The target is a bacterial YdhG-like domain-containing protein.

Target sequence: MGKLAEIKTKETDASIEDFINSVASEQKQKDSFTLIQLMQKLTMDNPKIWGTSIIGFGKLRYKSPSSGREVDWFKIGFSPRKANLTIYLCGDVKAQASSLEKLGKHKTGGGCIYINKLSDIDIKVLEEMLTTALSTKQ

Starting nanobody sequence: QLQLVESGGGLVQAGGSLRLSCTASGSVLIMGWFRQGPGKEREFVASINFKYGNTNYADSVKGRFTISRDNAKNTLYLQMNSLKSEDTAVYYCAALAASSTVTGLLHWGKGTRVTVSS

Predicted complex (target, then binder):
């Protein structure tokens, strides 16, 4: 289900600045820049817009186990959405259960963590979780 | 094409101070400093958002280094205090351009050498 949507999502050359400026909430704009700085620190890559709303960092080749198709995908990223800030670990988030207990207010789903704002969570714990997720990728 | 010009490196005794500068030729969203010590991989030092001014620092430099910017001069600064021998490195300016048009890499300066002697 979520993997079909991910397969359709592609890297674009859309403007990071224009996208962030289009986000209505100033809090989400500020949190977006904080996440960009954090994820650039962790990946040493530039952000890219994937699909319409995902700011992704790094690149890898993902080969679908079921279809054998290879697609480009990002290593970590985030999306400032109306309802939340979606953080993409792109891996098994539940495997980091002890970190999730320390993170602060959140929800999980698939390879994602959903939060309302960065001030609801401990960003050092988030940094550790992202570092762990990156260490399992090539 | 965004160009980054660093300056301010040099030789300094431990406990001393230096100020690095980096001027960008075009609009930037985020600028930062990375460094590469002898025989080491390049590592993050600090970054600053040019619109909001929020900063991020490596744990090893917190409390000793201060990143800042001057939007009018399109210039990034790094004030380095209480320098230690492990701060010896080539320091690279890096930038995310306001119009992201190039293939996934940070724009990089040529670097400026900092040597901390005991």
């Amino acid at each position: 289900m979520g993997k079909l949507a991910e397969i359709k999502t592609k890297e674009t050359d859309a403007s990071i600045e224009d996208f962030i400026n289009s986000v209505a909430s100033e809090q989400k704009q500020k949190d977006s820049f904080t996440l960009i700085q954090l994820m650039q620190k962790l990946t040493m890559d530039n952000p890219k817009i994937w699909g319409t709303s995902i700011i992704g960092f790094g690149k890898l080749r993902y080969k679908s186990p079921s279809s054998g198709r290879e697609v480009d995908w990002f290593k970590i990223g985030f999306s400032p959405r109306k309802a939340n800030l979606t953080i993409y670990l792109c891996g098994d988030v539940k495997a980091q259960a002890s970190s999730l207990e320390k993170l602060g207010k959140h929800k999980t789903g698939g390879g994602c963590i959903y939060i309302n704002k960065l001030s609801d969570i401990d960003i050092k714990v988030l940094e550790e979780m992202l570092t762990t997720a990156l260490s399992t990728k090539q | 094409q965004l160009q980054l010009v660093e300056s301010g490196g040099g030789l300094v005794q431990a406990g001393g101070s230096l100020r690095l500068s980096c001027t960008a030729s075009g609009s930037v969203l985020i600028m930062g400093w990375f460094r590469q010590g002898p025989g080491k991989e390049r590592e993050f030092v600090a970054s600053i958002n040019f619109k909001y001014g929020n900063t991020n620092y490596a744990d090893s430099v917190k409390g000793r280094f201060t990143i800042s910017r001057d939007n009018a001069k399109n210039t990034l600064y790094l004030q380095m205090n209480s320098l230690k021998s492990e701060d010896t490195a080539v320091y690279y300016c890096a930038a995310l351009a306001a119009s992201s048009t190039v293939t996934g890499l940070l724009h990089w300066g040529k670097g400026t050498r900092v040597t901390v002697s005991s």

All structures and binding outcomes described here are computed predictions, not measurements.

## Step 1: L29→R

The binder substitution L29→R gave a large predicted loss against the starting design. Leucine had rested against the target's I16 and E17, whereas the arginine variant could not be placed reliably. A long, charged side chain probably suits the hydrophobic surface of I16 poorly.

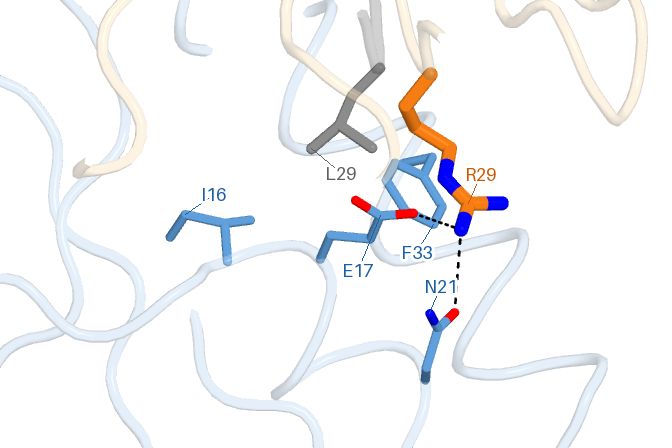
L29→R, with the old side chain in gray, the new one in orange, and target residues I16, E17, N21 and F33 in blue. Each close-up shows one of several predicted models, with close polar atoms joined by dashes; the text counts only contacts that most of the models share.

## Step 2: L96→N

L96→N scored far below the start. Leucine had lain against the target's P47, and with asparagine the binding arrangement became uncertain. A polar amide is likely a poor partner for proline's nonpolar ring.

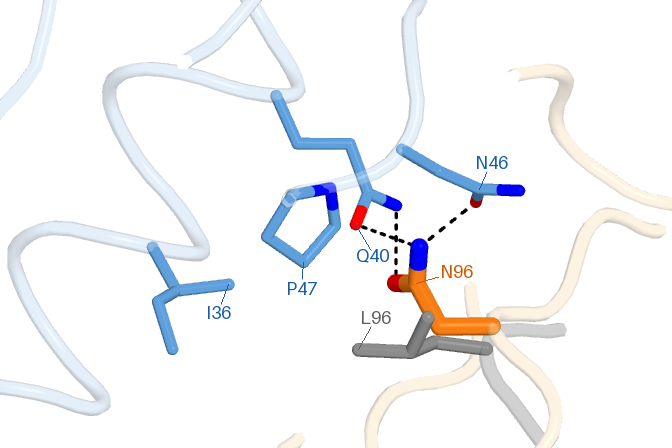
L96→N with target residues I36, Q40, N46 and P47.

## Step 3: Y52→F

Y52→F was favored by the calculation and became the running best. Tyrosine had hydrogen-bonded to the target's Q29 and leaned on K30 and F33. Phenylalanine, which lacks the hydroxyl, nestled against those residues and E26 too, while the binder's K51 picked up a hydrogen bond to Q29. The ring seems to be what matters here, with the neighboring lysine able to take over the polar role.

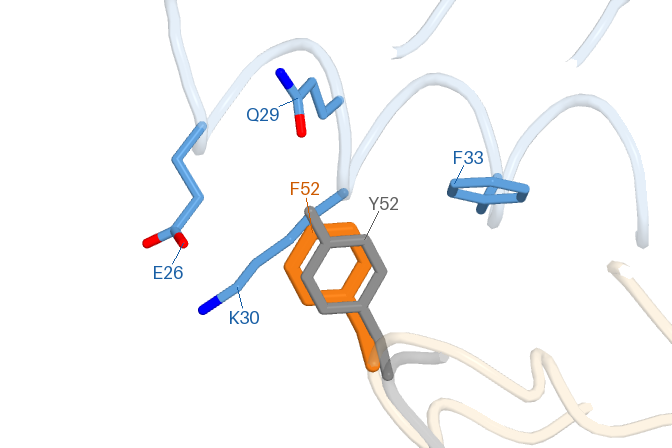
Y52→F with target residues E26, Q29, K30 and F33.

## Step 4: N54→S

With N54→S the modelled interaction got stronger, and serine was carried forward alongside F52. Asparagine had hydrogen-bonded to the target's T34 and Q37. Serine let go of T34 but kept the side-chain and backbone bonds to Q37. The shorter residue may fit more easily against this helix, though the contacts alone do not explain the gain.

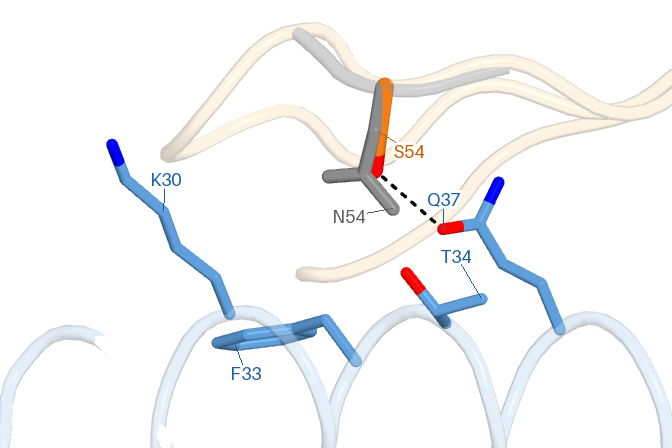
N54→S with target residues K30, F33, T34 and Q37.

## Step 5: K51→R

K51→R left the prediction about level, so lysine stayed. Lysine had hydrogen-bonded to the target's N21 and Q29 while lying across F33, and arginine retained the N21 and F33 contacts. Another long, positively charged side chain can apparently do much the same job.

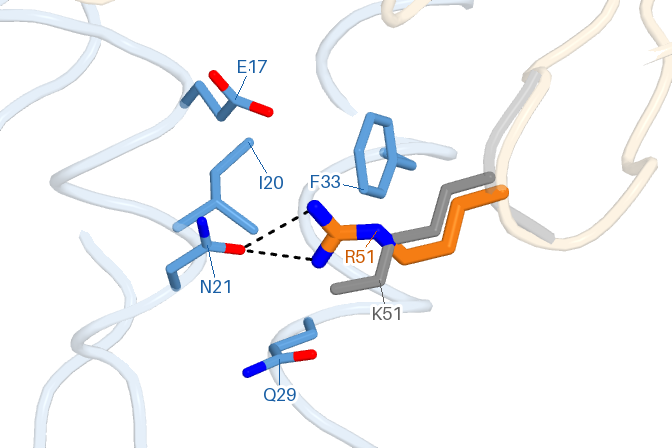
K51→R with target residues E17, I20, N21, Q29 and F33.

## Step 6: G104→Y

The calculation strongly disfavored G104→Y. Glycine's backbone had hydrogen-bonded to the backbone of the target's N46. Tyrosine only grazed that residue, and the binder's L105 lost its own backbone bond to N46. Glycine may let this binder loop adopt a shape that a bulky residue cannot.

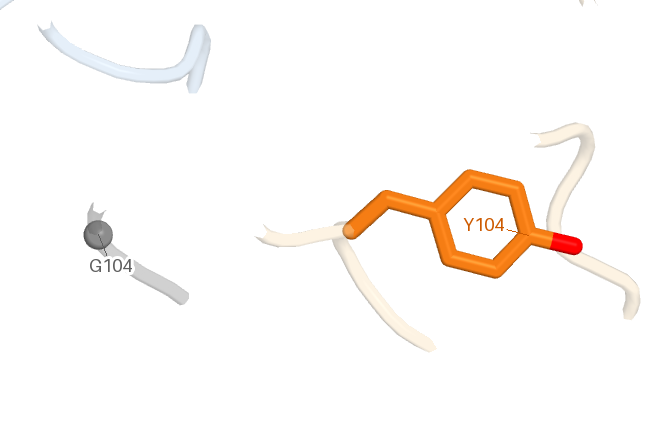
G104→Y, with the old binder laid onto the new pose and no target residue near enough to draw.

## Step 7: G104→S

G104→S scored below the running best. Serine made only glancing contact with the target's N46 and P47, without glycine's backbone bond, and the binder's W108 came away from target M44. Even a small side chain appears to disturb the loop.

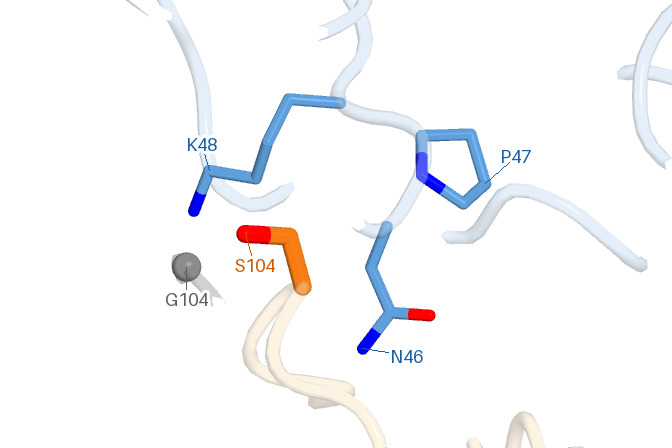
G104→S with target residues N46, P47 and K48, the old binder laid onto the new pose.

## Step 8: G104→K

The G104→K variant was expected to be a weaker binder, and glycine remained. Lysine merely brushed the target's N46. The backbone bonds from binder positions 104 and 105 to N46 disappeared, as did the contact between binder W108 and target M44. Aromatic, small polar and charged replacements had all lost glycine's bond, suggesting that having no side chain is the advantage.

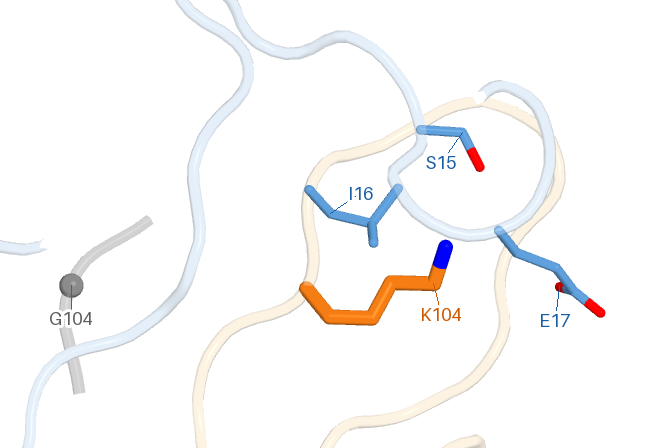
G104→K with target residues S15, I16 and E17, the old binder laid onto the new pose.

## Step 9: K51→I

K51→I brought a large predicted loss. No dependable pose emerged to compare with lysine's contacts to the target's N21, Q29 and F33. Isoleucine is hydrophobic enough for an aromatic neighbor, but it lacks lysine's reach and hydrogen-bonding tip, which may explain the drop.

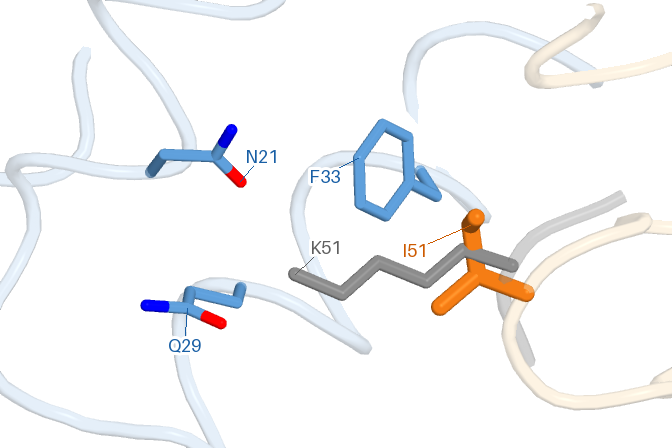
K51→I with target residues N21, Q29 and F33.

## Step 10: L105→K

L105→K scored above the running best and was kept, joining F52 and S54. Leucine had made a backbone hydrogen bond to the target's N46, while lysine only skimmed M44, D45 and N46.

Elsewhere, the binder's L106 gained a backbone-to-backbone bond with target M44. Binder S47 also gained a backbone bond to target Q37, although binder S54 lost its side-chain bond there. The benefit may come from this resettling, perhaps helped by a positive charge near the target's acidic D45.

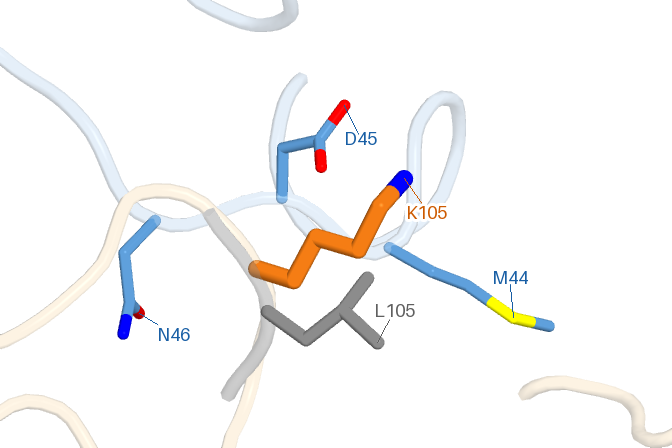
L105→K with target residues M44, D45 and N46.

## Step 11: T101→S

The modelled interaction was essentially unchanged by T101→S, which was not carried forward. Threonine had scarcely reached the target's K48. Serine formed a backbone hydrogen bond to it, but the binder's S47 lost its backbone bond to target Q37, so the changes may have cancelled out.

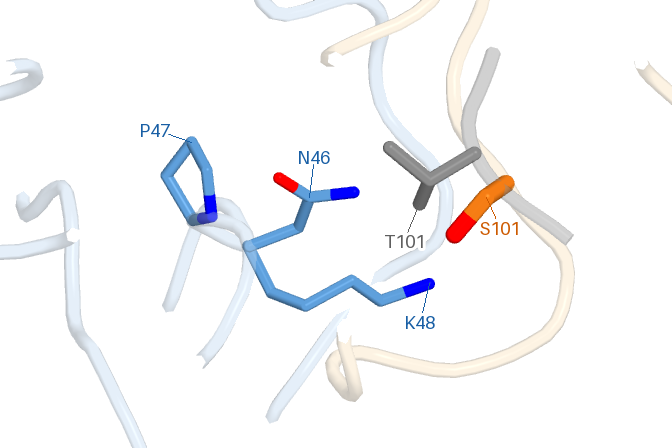
T101→S with target residues N46, P47 and K48.

## Step 12: L106→I

L106→I was disfavored by the calculation. Leucine had both rested on the target's M44 and bonded to it backbone to backbone. Isoleucine sat against M44 and D45, with a backbone bond to N46 instead.

Binder S54 regained a bond to target Q37, but binder S47 and N49 lost bonds to it, and binder K51 left target F33. Branching closer to the backbone may have shifted the loop, and the wider interface with it.

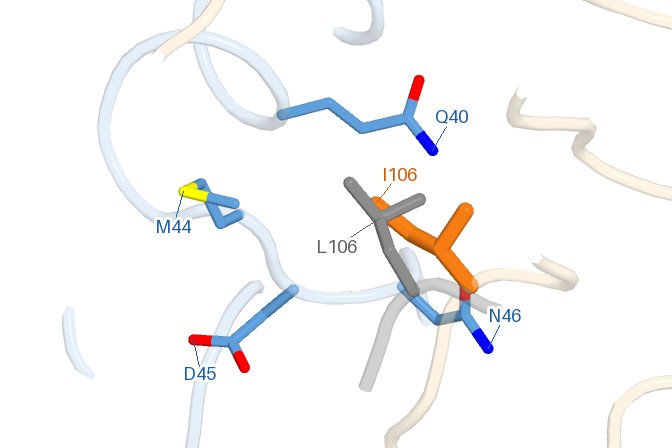
L106→I with target residues Q40, M44, D45 and N46.

## Step 13: A95→T

After A95→T the modelled interaction got much weaker. Alanine and threonine both had only marginal contact with the target's N46, so local contacts do not explain the result.

Farther away, the salt bridge from binder D59 to target K124 broke, and binder N49 and K51 lost their holds on target Q37 and F33, respectively. New contacts from binder L29, S54 and Y57 evidently did not compensate. The larger, branched residue may have altered how the nanobody sits.

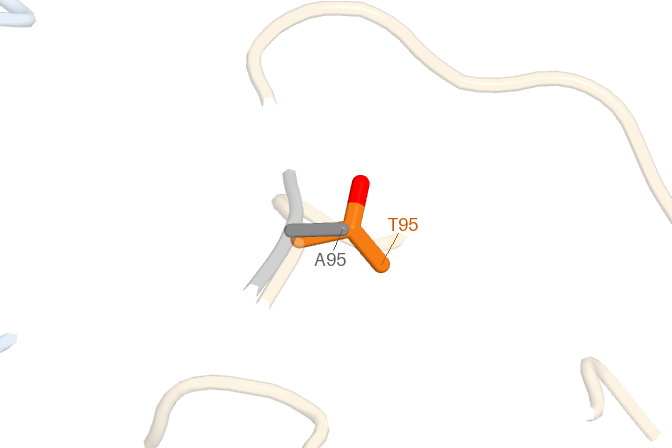
A95→T, with no target residue near enough to draw.

## Step 14: L106→Y

L106→Y produced a predicted loss, leaving leucine in place. Tyrosine lay against the target's Q40 and P47 and made a backbone bond to N46. Binder L29 and N56 gained contacts, but hydrogen bonds from binder S47 and N49 to target Q37, and from binder K51 to target N21, were lost. Like isoleucine, tyrosine gave up the backbone bond to target M44, which may help keep the interface aligned.

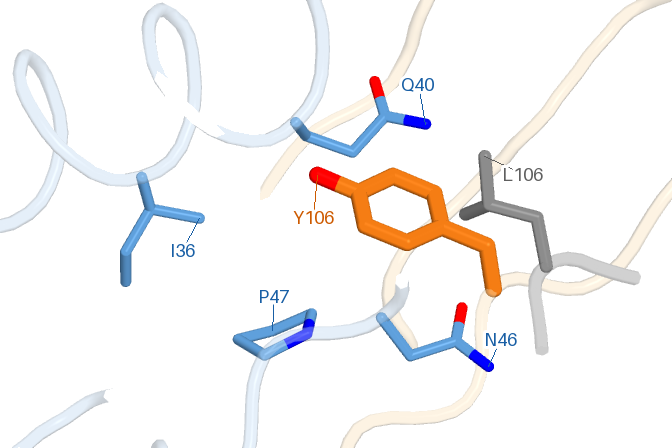
L106→Y with target residues I36, Q40, N46 and P47, the old binder laid onto the new pose.

## Step 15: K51→N

K51→N scored far below the running best. Where lysine had spanned the target's N21, Q29 and F33, asparagine yielded no trustworthy placement. Since asparagine can form hydrogen bonds, polarity alone seems insufficient. Taken with arginine and isoleucine, this points to a need for length, positive charge or both.

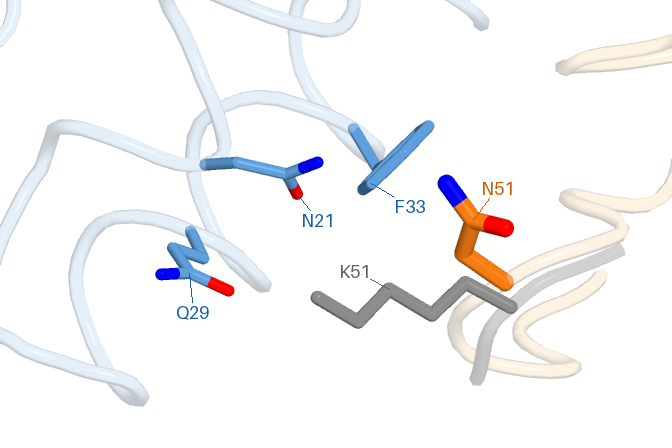
K51→N with target residues N21, Q29 and F33, the variant laid onto the earlier design's pose.

## Step 16: S47→Q

S47→Q was heavily disfavored by the calculation. Serine had made side-chain and backbone hydrogen bonds with the target's Q37. Glutamine pressed against Q37 and bonded to its backbone, and binder S54 and L106 added contacts. However, binder N49, K51 and F52 lost interactions with target Q37, F33 and E26, respectively. The longer side chain probably nudges that part of the binder off the helix.

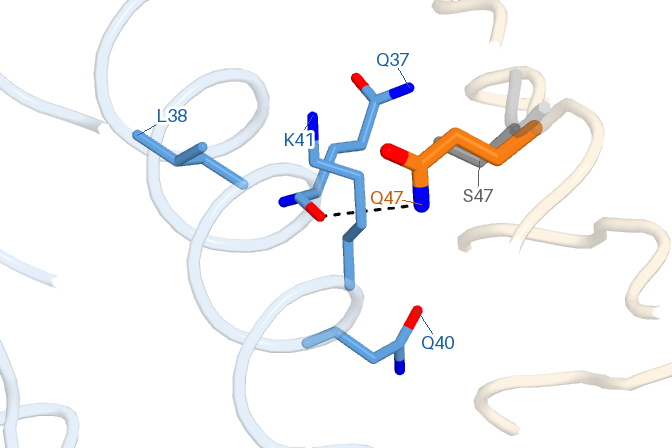
S47→Q with target residues Q37, L38, Q40 and K41.

## Step 17: L29→F

The L29→F variant was expected to be a much weaker binder. Phenylalanine kept leucine's contacts with the target's I16 and E17 and reached F33 as well. Yet the salt bridge from binder D59 to target K124 vanished, along with the backbone pairing of binder G104 and L106 with target N46 and M44. Binder S54 and L106 formed other hydrogen bonds, apparently too little to make up for it. Together with the arginine result, this suggests that larger side chains fit poorly here.

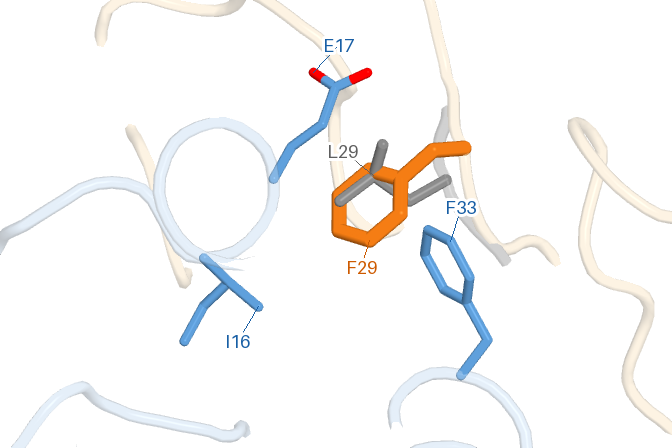
L29→F with target residues I16, E17 and F33.

## The top-ranked design

The best variant in the series combined Y52→F, N54→S and L105→K. It scored far above the start, and its interface was predicted with confidence.

Final sequence: QLQLVESGGGLVQAGGSLRLSCTASGSVLIMGWFRQGPGKEREFVASINFKFGSTNYADSVKGRFTISRDNAKNTLYLQMNSLKSEDTAVYYCAALAASSTVTGKLHWGKGTRVTVSS

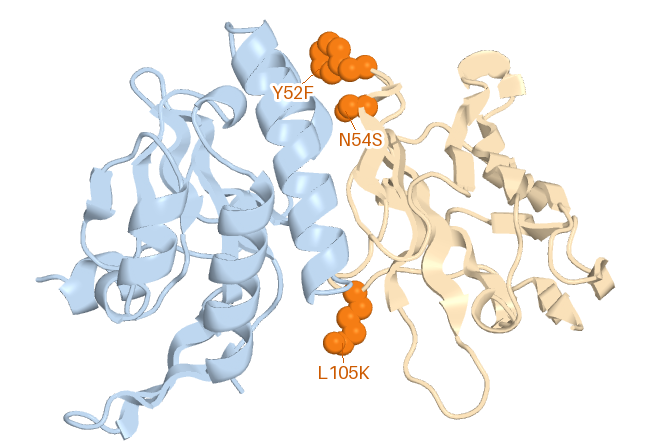
The final complex, with the target in pale blue, the binder in pale orange and the side chains that differ from the start as orange spheres.

## What this target wants from a binder

Along the target's helix around F33 and Q37, the predictions favor nonpolar contact from binder I30 and F52, and compact hydrogen-bonding residues at binder S47, N49 and S54. At binder position 51 they favor a long, positive side chain, lysine or arginine, that can cross target F33 and reach N21.

At the target's loop from M44 to P47, the favored binder surrounds M44 with its own F34, R42, L106 and W108, and covers the proline with L96. Binder G104 and L106 supply backbone hydrogen bonds, with lysine preferred to leucine between them. Elsewhere, the modelled interface pairs binder L29 with target I16 and E17, binder F44 with target K41, and binder D59 with target K124.

The predictions argue against enlarging the binder's L29, S47 or A95, shortening K51, making L96 polar, giving G104 a side chain, or exchanging L106 for isoleucine or tyrosine. They favor side chains that fit locally while leaving the rest of the interface well seated.